Nanobody variants against a bacterial DUF1599 domain-containing protein

Target, a DUF1599 domain-containing protein: MNKVEIHKEICNTLHDTYKAKNADYGDSFSKVRQEYPKAILIRLMDKLERLKRLYEIDYEPQVDESINDTLLDLANYAILELIEREAE

Starting nanobody, numbered sequentially rather than by an antibody scheme: DVQLVESGGGLVQAGGSLRLSCAASGFTSDDYDDYWGRQAPGKGREWVSGINWSGRYTAYASSVKGRFTISRDNAKNTLYLQMNNLKPEDTALYYCAKVVFDGGGVAIYWGQGTQVTVSS

A model of the two together, with the target as the first chain:
């Protein structure tokens, strides 16, 4: 698969994860955002902290999988904020 | 069965200090962000402070910055709010909350709150 197709498949994975979890939780991020305006910042900083620590560990297959999971979470959390900004 | 229970509220004179605690039970993940909010009589809810799981990233409302300190003890599953130099306008029901981000899903859990009353 070329990089354009890989990019599309990653976006599809993010969408499928969001779709499944949003069905379970509803529109709770809109409520969180209203109550706690800096919530997304704290969450993104937490994920960056986790990513930094993972990159400091010697390579292992489990660390590599954890890096990928952390990156996917970070991307979807950023998209949550973009969704709210677009819906405004 | 998740539960958040606040404690440490009470009556204090202006200029005084209180330390609030929020004990959490029934949470199976250590990937929560924690918050303190408050609600004064006849007013809407107001955000006070937030902290990530490690405790490294904190944020404060401008009205409490420099006076209040959020912290957590993950071994005890407990969130704290140290409140110094209290003012009558700090009088409110203080409640903790946990926010879970799960792959794009978001949930929030609240405690019932503990009353703080600051007299002049």
């Amino acid at each position: 698969m070329n990089k354009v197709e890989i990019h599309k498949e990653i976006c599809n994975t993010l969408h499928d994860t969001y779709k499944a979890k949003n069905a379970d939780y509803g529109d709770s991020f809109s409520k969180v955002r209203q109550e706690y305006p800096k919530a997304i910042l704290i969450r993104l900083m937490d994920k960056l902290e986790r990513l930094k620590r993972l990159y400091e560990i010697d390579y292992e297959p489990q660390v590599d999988e954890s890096i990928n999971d952390t990156l996917l979470d970070l991307a979807n959390y950023a998209i949550l904020e973009l969704i709210e900004r677009e819906a405004e | 069965d998740v539960q958040l229970v606040e404690s440490g509220g009470g009556l204090v004179q202006a200029g005084g200090s209180l330390r609030l605690s929020c004990a959490a039970s029934g949470f199976t993940s250590d990937d929560y962000d924690d918050y303190w909010g408050r609600q004064a009589p006849g007013k809407g809810r107001e955000w006070v402070s937030g902290i990530n799981w490690s405790g490294r990233y904190t944020a404060y409302a401008s009205s409490v910055k420099g006076r209040f300190t959020i912290s957590r003890d993950n071994a005890k599953n407990t969130l704290y709010l140290q409140m110094n130099n209290l003012k009558p306008e700090d009088t409110a029901l203080y409640y903790c909350a946990k926010v879970v981000f799960d792959g794009g899903g978001v949930a929030i859990y609240w405690g019932q709150g503990t009353q703080v009353t600051v007299s002049s």

All structures and effects on binding described here are computed predictions, not laboratory measurements.

1. The first mutant changes the binder's tyrosine 57 to isoleucine in CDR2 and isoleucine 108 to methionine in CDR3. Tyr57 rests on target Met45 and Glu49, and Ile108 on target Val32 and Tyr36. The mutant is expected to be a stronger binder than the start and becomes the working design. Both new residues keep those partners, and Ile57 adds target Ile42. A branched aliphatic side chain may suit this hydrophobic patch, although neither edit can be credited alone.

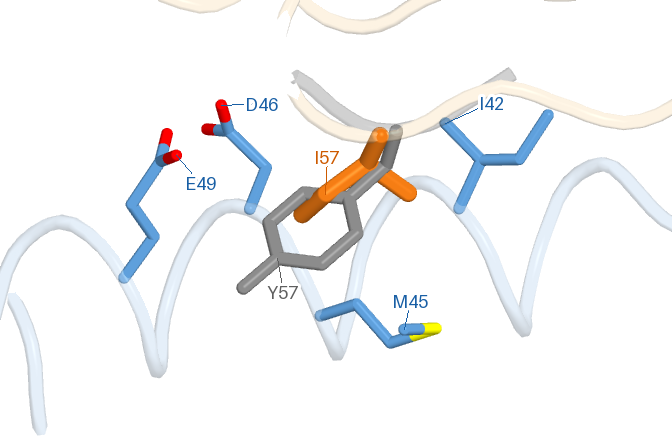
Tyrosine 57 (gray) to isoleucine (orange), with target Ile42, Met45, Asp46 and Glu49 in blue. Only one of the repeated predictions is pictured each time, with dashes for its possible hydrogen bonds; some don't hold up in repeat predictions, and the text doesn't count them.

2. The edit is glycine 103 to isoleucine, in CDR3, where the glycine backbone hydrogen-bonds to target Tyr77. A weaker binder is expected, so Gly103 stays. Ile103 lacks that bond and only grazes target Lys21, suggesting that the loop needs a backbone shape more accessible to glycine.

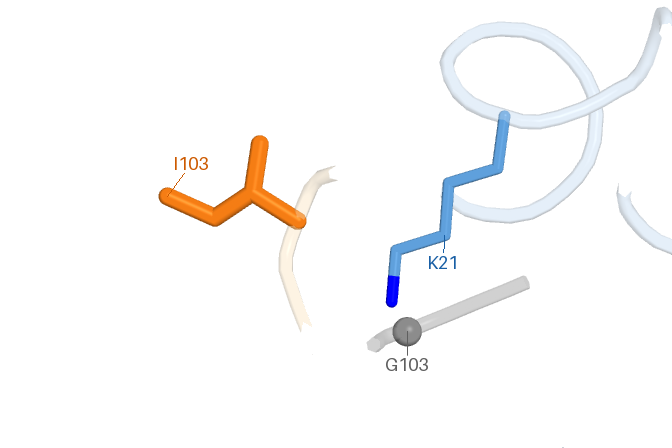
Glycine 103 to isoleucine near target Lys21, with the old binder overlaid on the new pose.

3. Two CDR2 edits are combined, glycine 50 to aspartate and arginine 56 to glutamine. Gly50 scarcely reaches target Ile42, while Arg56 forms a salt bridge with target Glu49. This mutant is expected to be a weaker binder and is set aside. Asp50 gains no contact, and Gln56 has no stable partner. Either the lost bridge or a carboxylate beside a hydrophobic residue could be responsible.

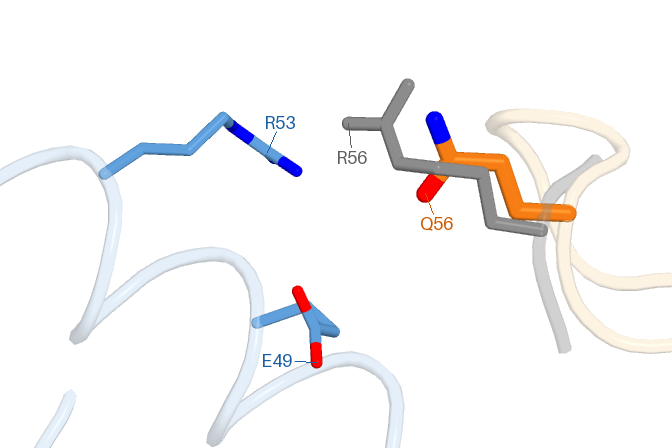
Arginine 56 to glutamine, with target Glu49 and Arg53.

4. This mutant changes glycine 104 to proline, at a CDR3 position that loosely brushes target residues including Thr17, Lys21, Asn76 and Leu80. It is expected to be a stronger binder, and Pro104 joins the working design. The proline ring packs against those residues, probably filling space that glycine leaves empty while stiffening the loop.

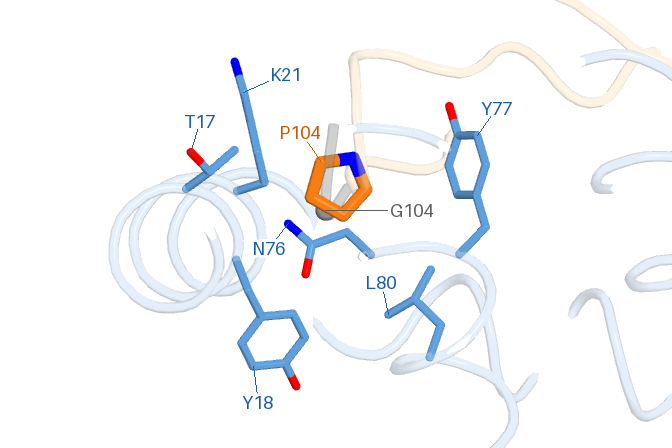
Glycine 104 to proline, with target Thr17, Tyr18, Lys21, Asn76, Tyr77 and Leu80.

5. Alanine 59 to isoleucine, in CDR2, accompanies proline 104 to methionine. Ala59 contacts target Ile42, and Pro104 contacts target Thr17, Lys21, Asn76 and Leu80. The pair is expected to give a weaker binder, and neither edit is kept. Ile59 adds target Lys38 and Met104 adds target Tyr18, but binder Ile57 and Asp102 lose packing against target Ile42 and Lys21, respectively. The larger side chains may displace their neighbours, or the loop may miss proline's rigidity.

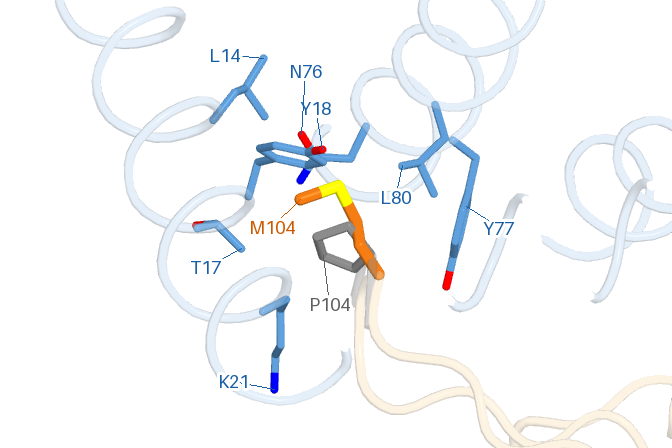
Proline 104 to methionine, with target residues including Thr17, Tyr18, Lys21, Asn76 and Leu80.

6. In CDR1, tyrosine 35 to arginine replaces a ring lying against target Tyr36, Ala39 and Ile42. The expected result is a far weaker binder, and Tyr35 is retained. Arg35 keeps Tyr36 and forms a salt bridge with target Glu35, but gives up Ala39 and Ile42. The bridge apparently cannot offset the cost of placing a charge in a largely hydrophobic patch.

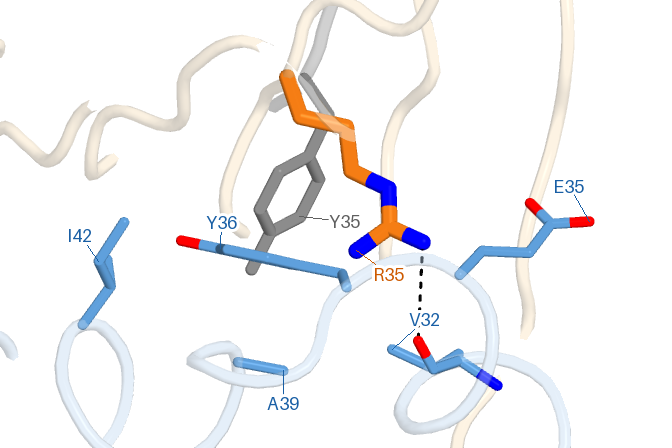
Tyrosine 35 to arginine, with target Val32, Glu35, Tyr36, Ala39 and Ile42.

7. Aspartate 33 to glycine removes a CDR1 side chain that touches target Ile42 and forms a salt bridge with target Arg43, close to the like-charged target Asp46. The mutant is expected to be a weaker binder and is dropped. Gly33 makes no lasting contact, so the aspartate's bridge and packing probably outweigh any repulsion.

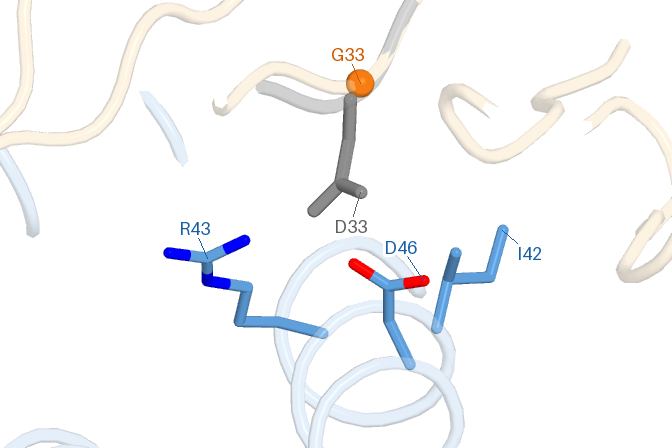
Aspartate 33 to glycine, with target Ile42, Arg43 and Asp46.

8. The edit tyrosine 35 to isoleucine again replaces the ring that meets target Tyr36, Ala39 and Ile42. Binding is expected to be about the same, and the working design keeps tyrosine. Ile35 contacts only Tyr36, to which binder Asp33 gains a hydrogen bond. Set beside the arginine result, this suggests that an uncharged, hydrophobic side chain matters more here than the ring itself.

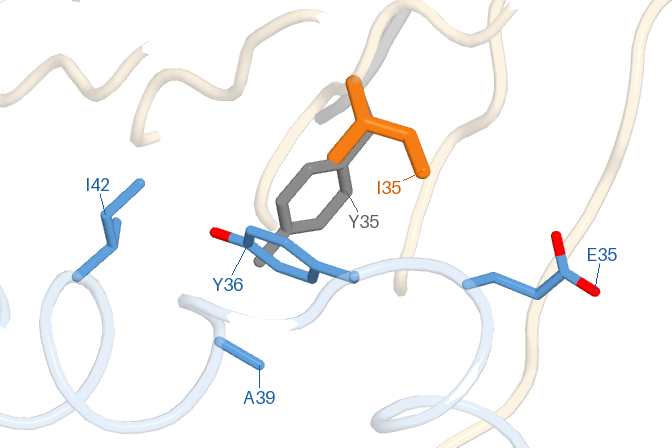
Tyrosine 35 to isoleucine, with target Glu35, Tyr36, Ala39 and Ile42.

9. This mutant changes aspartate 102 to tyrosine in CDR3. Asp102 forms a salt bridge with target Lys21 and a hydrogen bond with target Tyr25, packing against both. A comparable binder is expected, and the edit is not adopted. Tyr102 retains only the packing on Tyr25. Aromatic contact, or a new salt bridge between binder Asp30 and target Arg50, may make up for the losses.

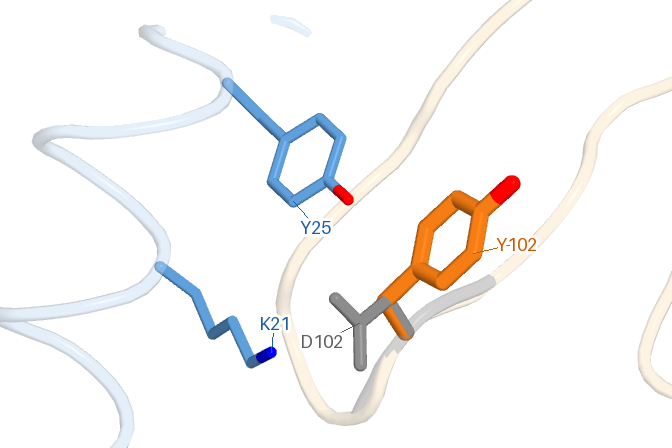
Aspartate 102 to tyrosine, with target Lys21 and Tyr25.

10. Proline 104 to glycine is paired with alanine 107 to glycine in CDR3. Pro104 sits against target Thr17, Lys21, Asn76 and Leu80, and Ala107 against target Tyr25. The mutant is expected to be a weaker binder, leaving the working design unchanged. Both glycines make only glancing contacts. This agrees with the preference for proline in mutant 4, although the share of position 107 is not tested separately.

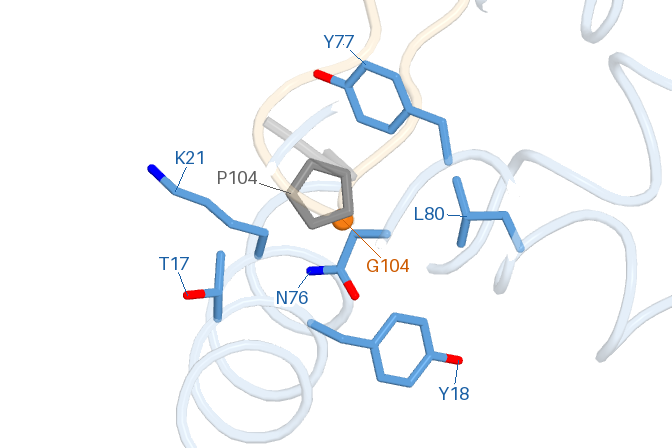
Proline 104 to glycine, with target Thr17, Tyr18, Lys21, Asn76, Tyr77 and Leu80.

11. The edits are arginine 56 to tryptophan and, in CDR3, glycine 105 to leucine. Arg56 pairs with target Glu49, and Gly105 lightly touches target Lys21 and Tyr25. A much weaker binder is expected, and both edits are discarded. Trp56 contacts Glu49 without a salt bridge. Leu105 packs against Lys21 and Tyr25, while binder Asp102 loses its packing on both and its hydrogen bond. Lost charge pairing and crowding within CDR3 may both contribute.

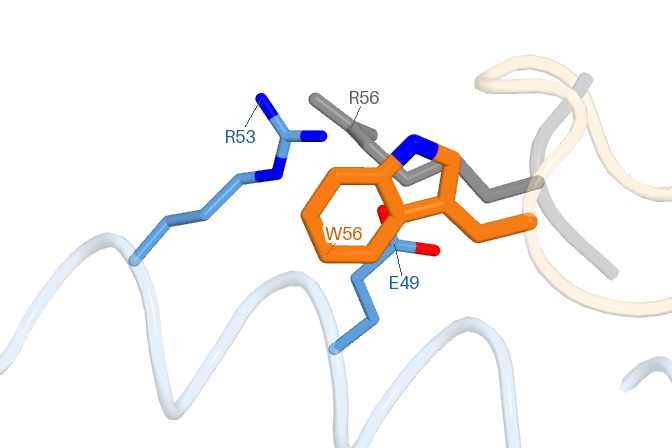
Arginine 56 to tryptophan, with target Glu49 and Arg53.

12. In CDR2, tryptophan 53 to arginine replaces a residue that hydrogen-bonds to target Asp46. This mutant is expected to be a stronger binder and becomes the working design. Binder Arg53 hardly reaches Asp46, so direct contacts do not explain the gain. Longer-range attraction to target Asp46 and Glu49 is one possibility.

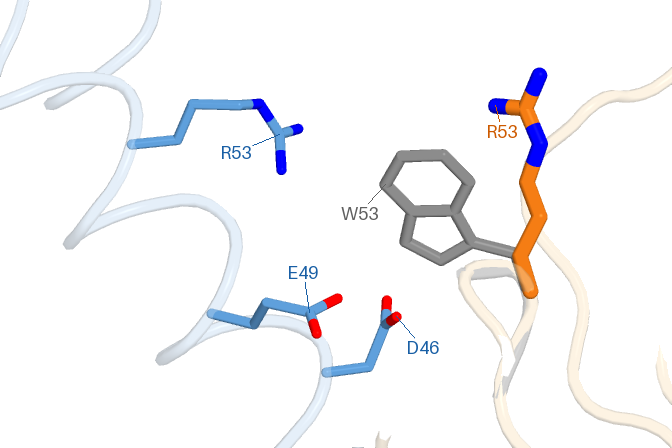
Binder tryptophan 53 to arginine, with the target's Asp46, Glu49 and Arg53.

13. Arginine 56 to tryptophan is now combined with valine 99 to tryptophan in CDR3. Arg56 bridges to target Glu49, and Val99 rests on target Val32. Together they are expected to make a weaker binder, and neither is carried forward. Trp56 only skims Glu49. Trp99 adds target Glu35 and Tyr36, but the binder's framework Trp47 loses target Pro37 and Lys38. The missing bridge, or a shift forced by the added bulk, could account for the result.

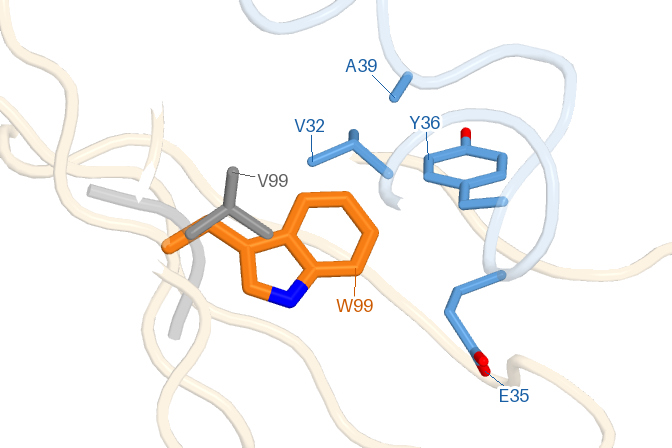
Valine 99 to tryptophan, with target Val32, Glu35, Tyr36 and Ala39.

14. Isoleucine 51 to tyrosine alters a CDR2 residue in marginal contact with target Ile42. The mutant is expected to be a far weaker binder, so Ile51 remains. Tyr51 is just as peripheral, but binder Ile57 loses target Ile42 and binder Ala59 loses target Lys38. The effect is probably indirect, with the larger ring disturbing the support beneath CDR2.

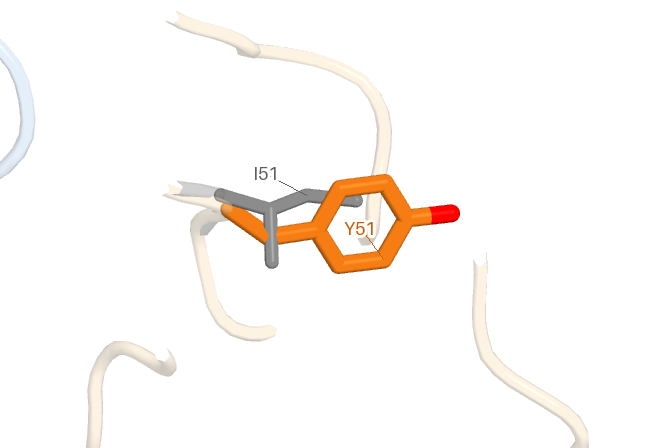
Isoleucine 51 to tyrosine, with no target residue near enough to be drawn.

15. The edit is asparagine 52 to serine, in CDR2, where Asn52 hydrogen-bonds to target Asp46 and Glu49. A weaker binder is expected, and asparagine is kept. Ser52 holds Asp46 but seems too short to span both acids. Binder Asp31 also loses its salt bridge with target Lys47, which may add to the cost.

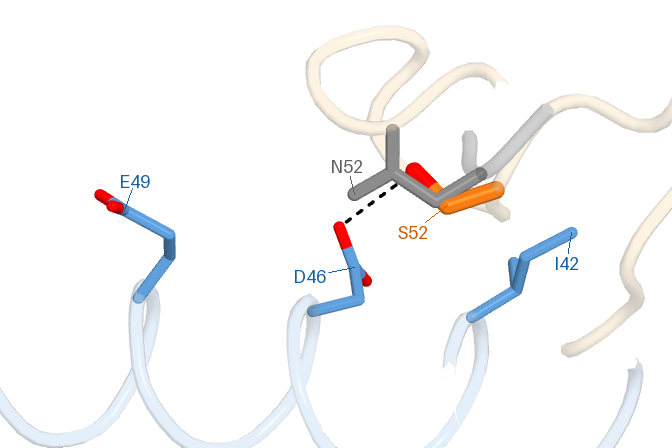
Asparagine 52 to serine, with target Ile42, Asp46 and Glu49.

16. This mutant changes the binder's arginine 53 to glutamine and glycine 105 to asparagine. The arginine makes faint contact with target Asp46, and the glycine with target Lys21 and Tyr25. It is expected to be a much weaker binder and is not retained. Gln53 remains at the edge of Asp46, while Asn105 packs against Lys21 and Tyr25 and binder Asp102 loses its hold on Tyr25. The resemblance to mutant 11 suggests crowding at position 105, though the lost positive charge may also matter.

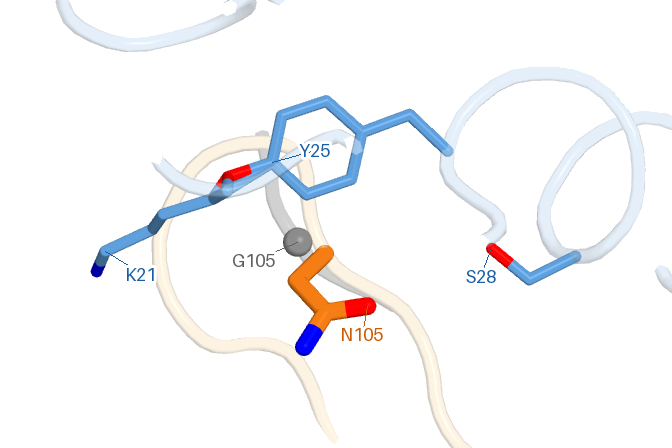
Glycine 105 to asparagine, with target Lys21, Tyr25 and Ser28.

The best design overall is mutant 12, which carries Arg53, Ile57, Pro104 and Met108. It is expected to be a far stronger binder than the start, and its interface is predicted with confidence.

Final sequence: DVQLVESGGGLVQAGGSLRLSCAASGFTSDDYDDYWGRQAPGKGREWVSGINRSGRITAYASSVKGRFTISRDNAKNTLYLQMNNLKPEDTALYYCAKVVFDGPGVAMYWGQGTQVTVSS

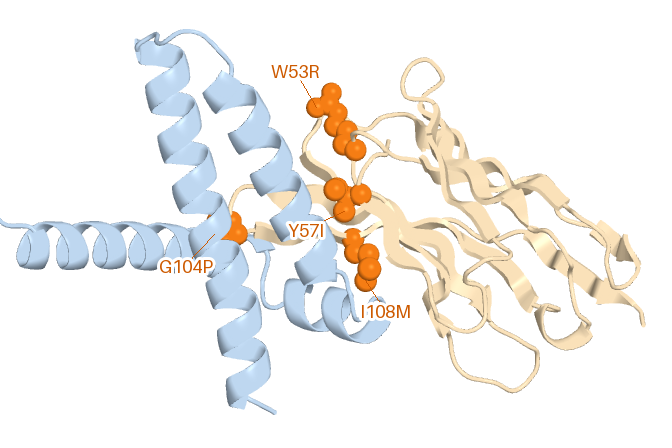
The final complex, with the target pale blue, the binder pale orange and side chains that differ from the start as orange spheres.

The predictions favor a binder that covers the target's hydrophobic surface at Val32, Tyr36, Ala39, Ile42 and Met45 with uncharged side chains. Binder Tyr35, Trp47, Ile57, Ala59, Val99 and Met108 do this, and isoleucine serves about equally well at position 35. The adjoining charged helix calls for polar partners: binder Asp31 and Asp33 for target Arg43, binder Asn52 for target Asp46 and Glu49, and arginine rather than tryptophan at binder position 53. Binder Arg56 opposite target Glu49 also appears worth keeping, although it is only ever replaced alongside another edit.

In CDR3, the predictions favor Gly103 against target Tyr77 and Pro104 against target Thr17, Lys21 and Asn76, probably followed by glycine at 105, while position 102 accepts aspartate or tyrosine. They disfavor arginine at binder position 35, tyrosine at 51, and the shorter side chains tried at 33 and 52. Added bulk at 59, 99 or 105 is also suspect on the evidence of paired edits, because each new contact there comes with the loss of others.